Designing a minibinder for a GTP-dependent dephospho-CoA kinase

The target is a GTP-dependent dephospho-CoA kinase from Halobacteriales, an enzyme of coenzyme A synthesis. The sequence shown may be one domain of the protein.

Target: MPTVVARLPAAKRHHFTEPLGPLFTDTESLLEAAGEPIVAIGDVVTAHLGAAGCQPTLSVVDGRTERGPIPEWVQTDRPAAAIERPVENPAGTITAELVDAIEAGLDTSEPTRVVVEGEEDLAVLPAVLLAPTGATVVYGQPGEGMIAAAVDGPTRARCRDRLDLLDHEAEFWASIR

The starting binder has 69 residues: SRELLRRYADELEEAAEDLARRSGLSYDDVLREVEEQLAKVEEELAEDFIDYLRDWPPFYVEYLRKKFQ

This is the structural model for those sequences.
Amino acid sequence: MPTVVARLPAAKRHHFTEPLGPLFTDTESLLEAAGEPIVAIGDVVTAHLGAAGCQPTLSVVDGRTERGPIPEWVQTDRPAAAIERPVENPAGTITAELVDAIEAGLDTSEPTRVVVEGEEDLAVLPAVLLAPTGATVVYGQPGEGMIAAAVDGPTRARCRDRLDLLDHEAEFWASIR
Amino acid sequence: SRELLRRYADELEEAAEDLARRSGLSYDDVLREVEEQLAKVEEELAEDFIDYLRDWPPFYVEYLRKKFQ
């Protein structure tokens, strides 16, 4: 059984829609602006980065890209990850297993793919809190494009504010936030 | 397949309208293109294609502009 350490109340979802960084509608412009390491959240984000020749240090996906192509003009070759870490992460939650897998992927030089059973969209929050200053966390803004969140003091502070909106296990997050 | 086109007709028309508006291309050209792409997609992936059109339109617009230049 996965250990849930944060849960998003449905009434608070609207607080999580403001972008954490600039929006990009093309991948090459995003990559010109992005600092390393690059963390990719989501299958389609990972695929767009791969089509532009970028293998992120860490990707967090639910594995749908394993089942078939996104459109034929987007290269759907999944980058070969040196490490794959399966985790369970029920919808609307952040699990300790997800957070630990993200931290492990950031602590190694080998490209890591965290494969989530469940949903990965809240992974942006622990990714920003755990990644080093200068990193970029890339995630999808539905209907709009890709957001590149530069990891810095202000962006971490916004993620701490978001954590405070979640029902969360304070002792778990105390060393992370 | 024609079955997929009938099943997702409303979704394709909505996507084509939005993509045509964003790209400046004719609705009929865009609709024909998305229908052709859906017809090539395996049945179990059809909904993923529809979701891609809805969630990632700027990236598909770039494809359309190159195709119809």
């Amino acid at each position: 059984m996965p250990t849930v350490v944060a849960r998003l109340p449905a009434a608070k979802r609207h607080h999580f829609t403001e972008p954490l960084g600039p929006l990009f509608t093309d991948t090459e412009s995003l990559l010109e602006a992005a600092g390393e390491p690059i963390v990719a959240i989501g299958d389609v984000v990972t695929a767009h980065l791969g089509a532009a020749g970028c293998q992120p240090t860490l990707s967090v996906v639910d594995g749908r890209t394993e089942r078939g192509p996104i459109p034929e003009w987007v290269q759907t070759d999944r980058p070969a990850a040196a490490i794959e870490r399966p985790v369970e992460n029920p919808a609307g939650t952040i699990t300790a297993e997800l957070v630990d897998a993200i931290e492990a992927g950031l602590d190694t030089s080998e490209p890591t793919r965290v494969v989530v059973e469940g949903e990965e969209d809240l992974a942006v929050l622990p990714a920003v809190l755990l990644a080093p200053t200068g990193a970029t966390v890339v995630y999808g803004q539905p209907g709009e494009g890709m957001i590149a969140a530069a990891v810095d003091g202000p962006t971490r502070a916004r993620c701490r504010d978001r954590l405070d909106l979640l029902d969360h296990e304070a002792e778990f997050w105390a060393s992370i936030r | 397949s024609r079955e997929l086109l009938r099943r997702y007709a409303d979704e394709l028309e909505e996507a084509a309208e939005d993509l045509a508006r964003r790209s400046g291309l004719s609705y009929d050209d865009v609709l024909r293109e998305v229908e052709e792409q859906l017809a090539k997609v395996e049945e179990e992936l059809a909904e993923d294609f529809i979701d891609y059109l809805r969630d990632w339109p700027p990236f598909y617009v770039e494809y359309l502009r190159k195709k119809f230049q």

The site on the target includes Val44 and His48 in a helix, the stretch from Phe24 to Glu28, a loop running from Arg64 to Val74, and the strands and turn from Gly140 to Met146. All structures and outcomes here are computed, and none comes from an experiment. Each round mutates the binder and compares it with the reference, the best design so far.

1. Q: What happens with glutamine in place of Leu45, in the third helix, and leucine in place of Tyr63, in the fourth? A: The modelled interaction gets stronger, and this design becomes the reference. Tyr63 touched only the target's Trp73, whereas leucine lies against the target's His48, Trp73 and Val74, suggesting that a smaller nonpolar side chain fits this patch better. Position 45 shifts from the target's Pro69 to Gly68. The mutations arrive together, so this round cannot divide the credit.

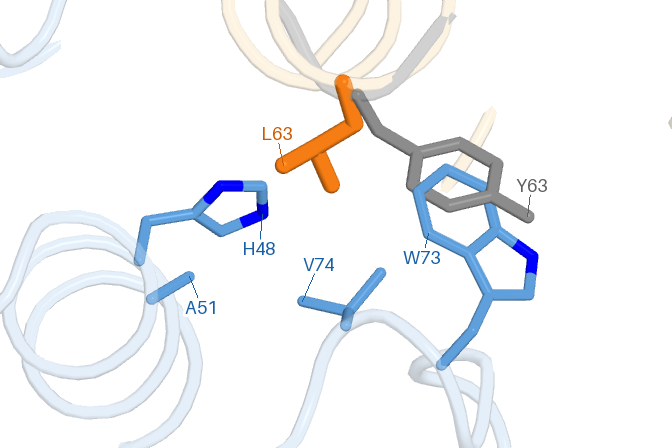
Leucine in place of Tyr63 near the target's His48, Trp73 and Val74, with the old binder overlaid on the new pose, the old side chain gray, the new one orange and the target's residues blue. The close-ups each come from a single predicted structure, whose polar contacts are dashed; the description keeps to bonds found in a majority of the models.

2. Q: How does the binder fare with glutamate in place of both Asp55 and Trp56, and tyrosine in place of Leu63? A: It is far inferior by the score, and the reference stands. No reliable pose emerges. Trp56, in the loop before the fourth helix, covered the target's Val44, Gly140, Pro142 and Met146. A charged side chain plausibly suits that nonpolar surface poorly, though either of the other mutations could contribute.

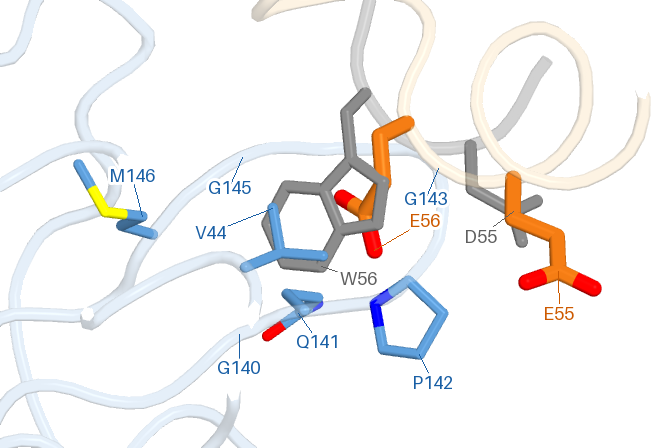
Glutamate in place of Trp56 and Asp55, with the target's Val44, Gly140 to Gly143 and Met146.

3. Q: What comes of aspartate in place of both Glu11 and Gln37, and glutamate in place of Pro58? A: The combination is computed to be favorable, and all three carry into the new reference. Position 11, in the first helix, has no lasting contact either way. Position 37, in the second, still touches the target's Pro71, and position 58 still touches the target's Thr25. Binder Trp56 gains the target's Gly145, while binder Glu33 loses a hydrogen bond to the target's Trp73. These small shifts do not explain the gain.

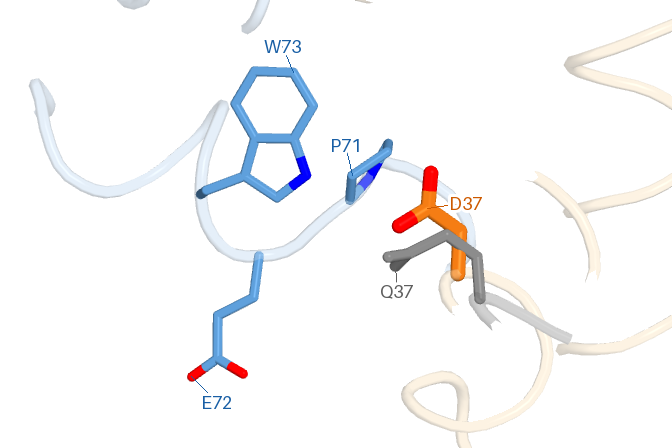
Aspartate in place of Gln37, with the target's Pro71, Glu72 and Trp73.

4. Q: What is the effect of glutamate in place of Lys40, in the second helix, and proline in place of Glu58? A: The score is about level, so the reference stays. Lys40 only grazed the target's Trp73, and glutamate brings a like charge near the target's Glu72. Proline meets the target's Thr25 as glutamate did. Unless their effects cancel, both mutations seem tolerated.

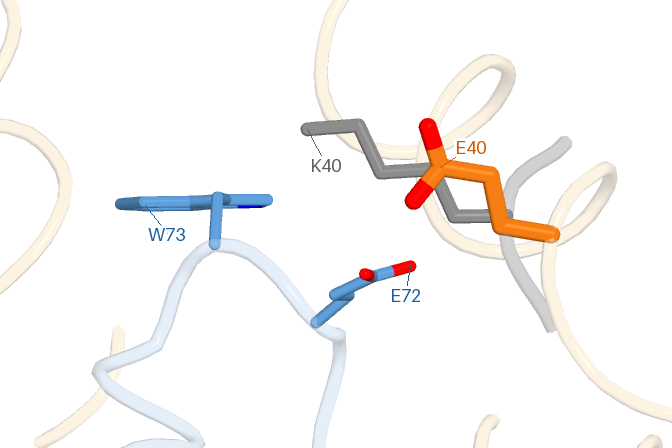
Glutamate in place of Lys40, with the target's Glu72 and Trp73.

5. Q: How do tryptophan in place of Asp37 and isoleucine in place of Asp55 perform? A: The modelled interaction gets much weaker, and neither is kept. The complex cannot be placed with confidence. Asp37 rested on the target's Pro71, while Asp55 touched the target's Pro142 and made a backbone-to-backbone hydrogen bond with Gly143. A bulky ring might crowd the first spot, or a branched side chain might disturb the backbone at the second.

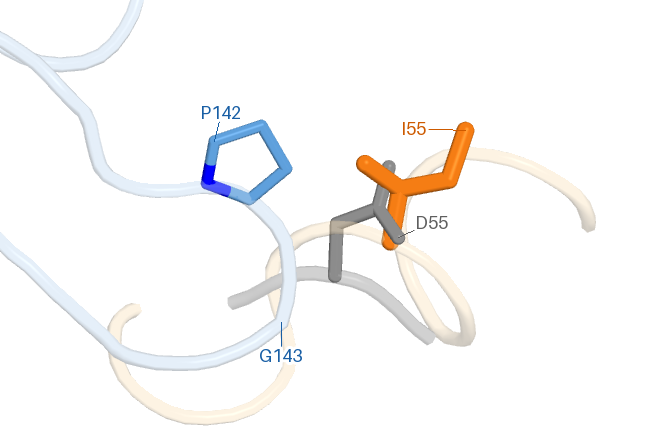
Isoleucine in place of Asp55, with the target's Pro142 and Gly143.

6. Q: What follows from proline in place of Lys40, tyrosine in place of Phe59 and phenylalanine in place of Glu62? A: The set is computed to be strongly unfavorable and is dropped. It yields no dependable pose. Phe59 sat among the target's Thr25, Asp26, His48, Gly145 and Met146. Glu62 hydrogen-bonded to the target's Thr27 and the backbone of Thr27 and Glu28, which a phenyl ring cannot do. Proline may also disrupt the second helix, leaving several possible causes.

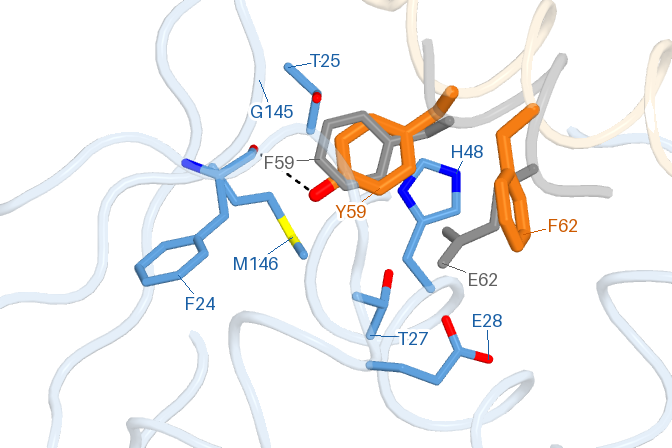
Tyrosine in place of Phe59 and phenylalanine in place of Glu62, with the target's Thr25, Thr27, Glu28, His48 and Met146.

7. Q: What about valine in place of both Asp37 and Leu63, with leucine in place of Trp56? A: This variant is greatly inferior by the score, and the reference holds. Its position on the target is uncertain. Leucine offers less surface than tryptophan for the target's Val44, Pro142 and Met146, and valine has less reach toward the target's His48 and Val74. Lost packing is a reasonable guess, but no mutation is isolated.

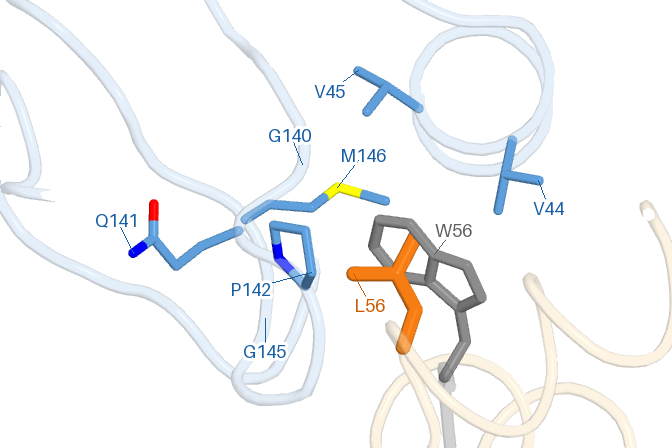
Leucine in place of Trp56, with the target's Val44, Gly140, Pro142 and Met146.

8. Q: What does histidine in place of Phe59 do? A: It makes the modelled interaction much weaker and is discarded. This one mutation leaves no trustworthy pose. Histidine is also a flat ring, but smaller and more polar, so the pocket by the target's His48, Gly145 and Met146 appears to need more than aromatic character. A fully nonpolar ring probably suits it better.

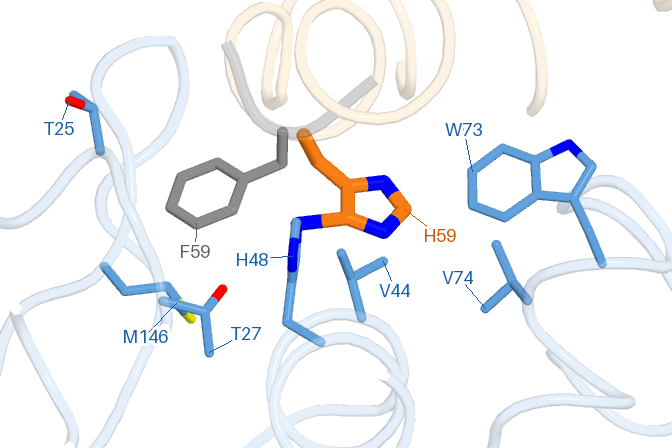
Histidine in place of Phe59, with the target's Thr25, Val44, His48 and Met146.

9. Q: What results from glutamate in place of Asp37, methionine in place of Glu58 and isoleucine in place of Leu63? A: Together they are computed to be very unfavorable, and the reference is unchanged. No convincing pose is found. Isoleucine is leucine's size but branches nearer the backbone, so it may fit differently against the target's His48, Trp73 and Val74. The new side chains at 37 and 58, formerly beside the target's Pro71 and Thr25, could equally be responsible.

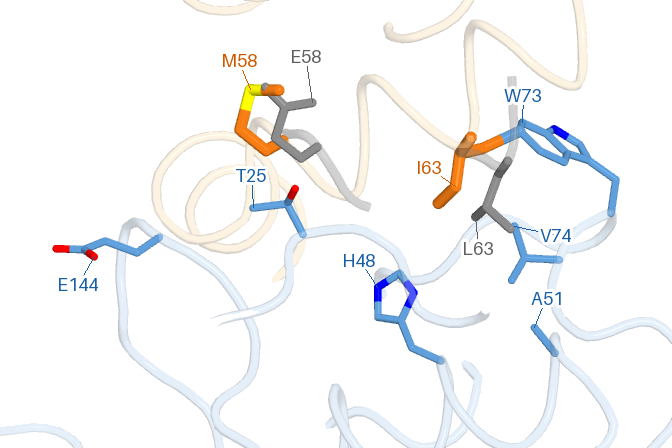
Isoleucine in place of Leu63 and methionine in place of Glu58, with the target's Thr25, His48, Trp73, Val74 and Glu144.

10. Q: What happens with only tyrosine in place of Leu63? A: The design is far inferior by the score, so leucine stays. Tyrosine keeps the target's Trp73 but loses His48 and Val74. Binder Asp37, Trp56 and Phe59 also give up contacts, as though the larger ring keeps the binder from seating fully. This supports leucine as a source of the gain in round 1.

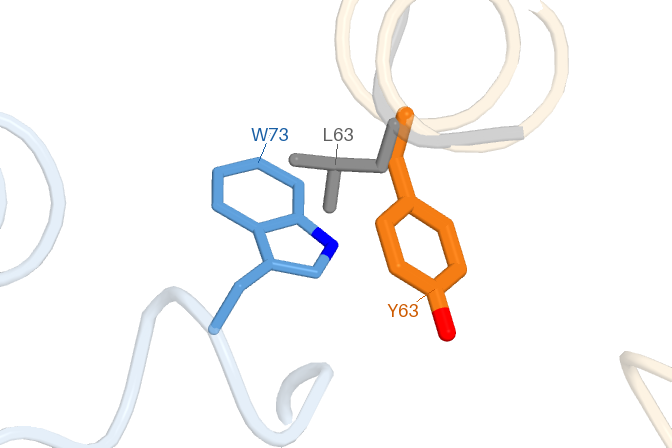
Tyrosine in place of Leu63 beside the target's Trp73, with the old binder overlaid on the new pose.

11. Q: How does the design respond to arginine in place of Lys40 and tyrosine in place of Phe59? A: The modelled interaction weakens sharply, and both are set aside. Arginine lies against the target's Trp73. Tyrosine keeps phenylalanine's neighbors and adds a hydrogen bond to the backbone of the target's Phe24. However, binder Tyr52, Trp56 and Glu62 lose the target's Pro69, Pro142 and Asp26, respectively. Accommodating the hydroxyl may cost more than its bond returns.

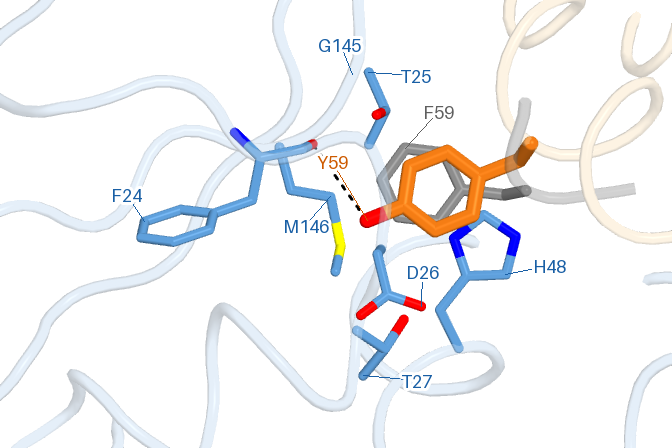
Tyrosine in place of Phe59, with the target's Phe24 to Thr27, His48 and Met146.

12. Q: And serine in place of Asp55, with tyrosine in place of Phe59? A: This pair is computed to be highly unfavorable, leaving the reference as it is. Serine preserves the contacts with the target's Pro142 and Gly143. Tyrosine hydrogen-bonds to the backbone of the target's Phe24 and Asp26, while binder Tyr52 again loses the target's Pro69. The contacts alone do not explain so large a drop. Tyr59 is common to rounds 6, 11 and 12, making it the likely cause, although it is never tested alone.

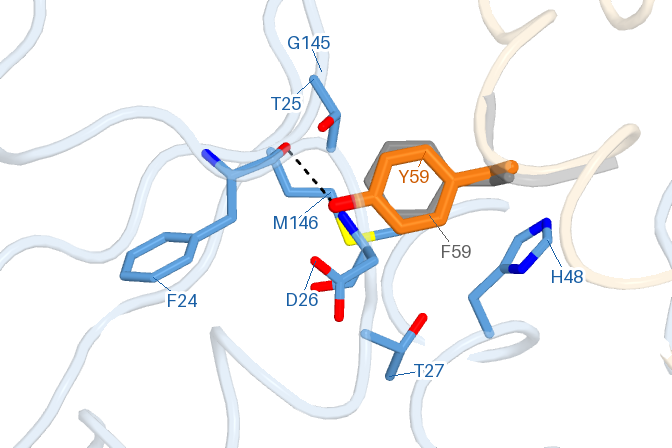
Tyrosine in place of Phe59, with the target's Phe24, Asp26, His48, Gly145 and Met146.

13. Q: What do methionine in place of Glu58 and tyrosine in place of Glu62 bring? A: The result is much inferior by the score and is not carried forward. Methionine adds contact with the target's Glu144. Tyrosine removes a negative charge near the target's Asp26 and Glu28 and hydrogen-bonds to Glu28, but forfeits the bonds to the target's Thr27 and the nearby backbone. Those bonds may outweigh the repulsion, since a carboxylate pairs well with backbone NH groups. Met58 also appeared in round 9, so it may share the blame.

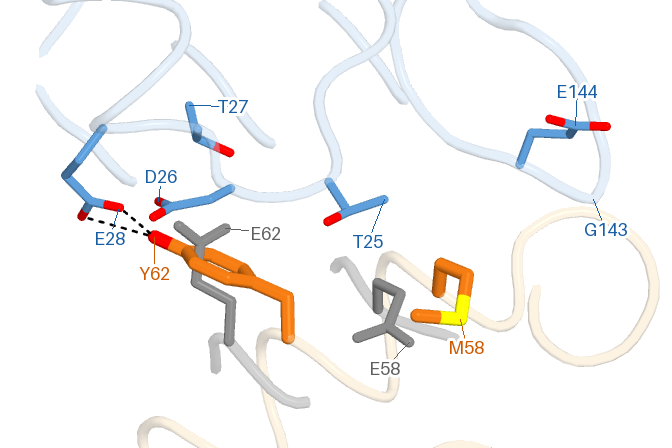
Tyrosine in place of Glu62 and methionine in place of Glu58, with the target's Thr25 to Glu28 and Glu144.

14. Q: What is the effect of glutamine in place of Val41, between the second and third helices? A: The design is superior by the score and becomes the reference. Valine only brushed the target's Gly68, and glutamine only brushes the target's Pro69. Contact with the target's Ile70 passes from binder Tyr52 to Leu63. A polar side chain may suit this edge position, but the contacts offer no clear explanation.

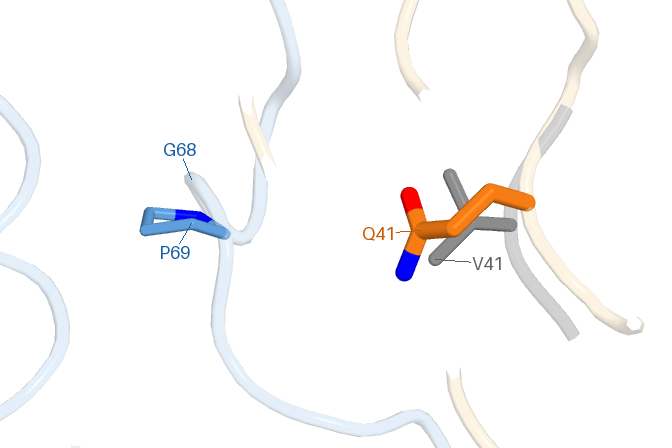
Glutamine in place of Val41, with the target's Gly68 and Pro69.

15. Q: What happens with tyrosine in place of Leu25, glutamate in place of Lys40 and aspartate in place of Glu43? A: The modelled interaction is essentially unchanged, and the reference is retained. Binder positions 25 and 43 make no lasting contact before or after. Lys40 lay against the target's Glu72, and glutamate sets a like charge there. As in round 4, the reversal has little apparent cost, suggesting that this charge pair is peripheral.

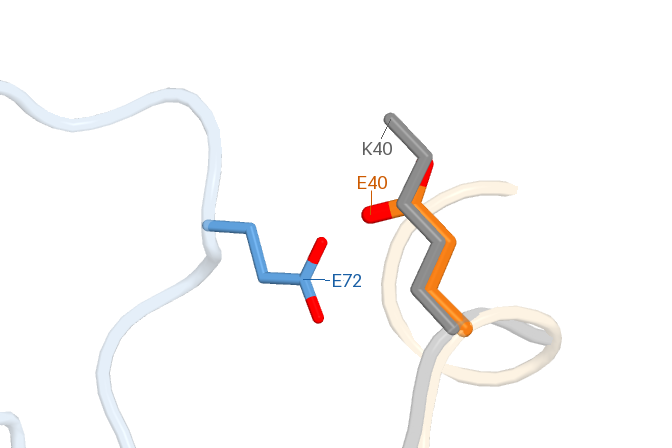
Glutamate in place of Lys40, with the target's Glu72.

The best design is that of round 14, carrying Asp11, Asp37, Gln41, Gln45, Glu58 and Leu63. It is far superior to the start by the score, and its interface is predicted with confidence.

Final design: SRELLRRYADDLEEAAEDLARRSGLSYDDVLREVEEDLAKQEEEQAEDFIDYLRDWPEFYVELLRKKFQ

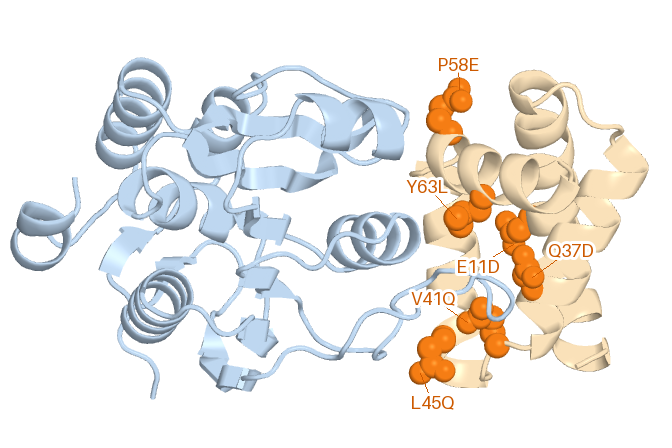
The final complex, with the target pale blue, the binder pale orange and the side chains that differ from the start as orange spheres.

For this target, the predictions favor a nonpolar core with polar edges. The best-supported choices are phenylalanine at binder position 59, by the target's His48 and Met146, and leucine at 63, against the target's His48, Ile70 and Val74. Glutamine is favored over valine at 41. The predictions also favor keeping Trp56 over the target's Val44 and Met146, Asp55 at the target's Gly143 turn, and Glu62 bonded to the target's Thr27, although these were only mutated in combinations. Binder Tyr52 on the target's His48, and salt bridges from binder Asp48 and Lys66 to the target's Arg64 and Glu28, are part of the modelled interface but go untested.

The clearest things to avoid are histidine at 59 and tyrosine at 63. Tyrosine at 59, smaller side chains at 56, aromatic ones at 62, and valine or isoleucine at 63 appear only in variants computed to be much weaker. The charge at 40 seems to matter little, and added hydrogen bonds do not by themselves improve predicted binding.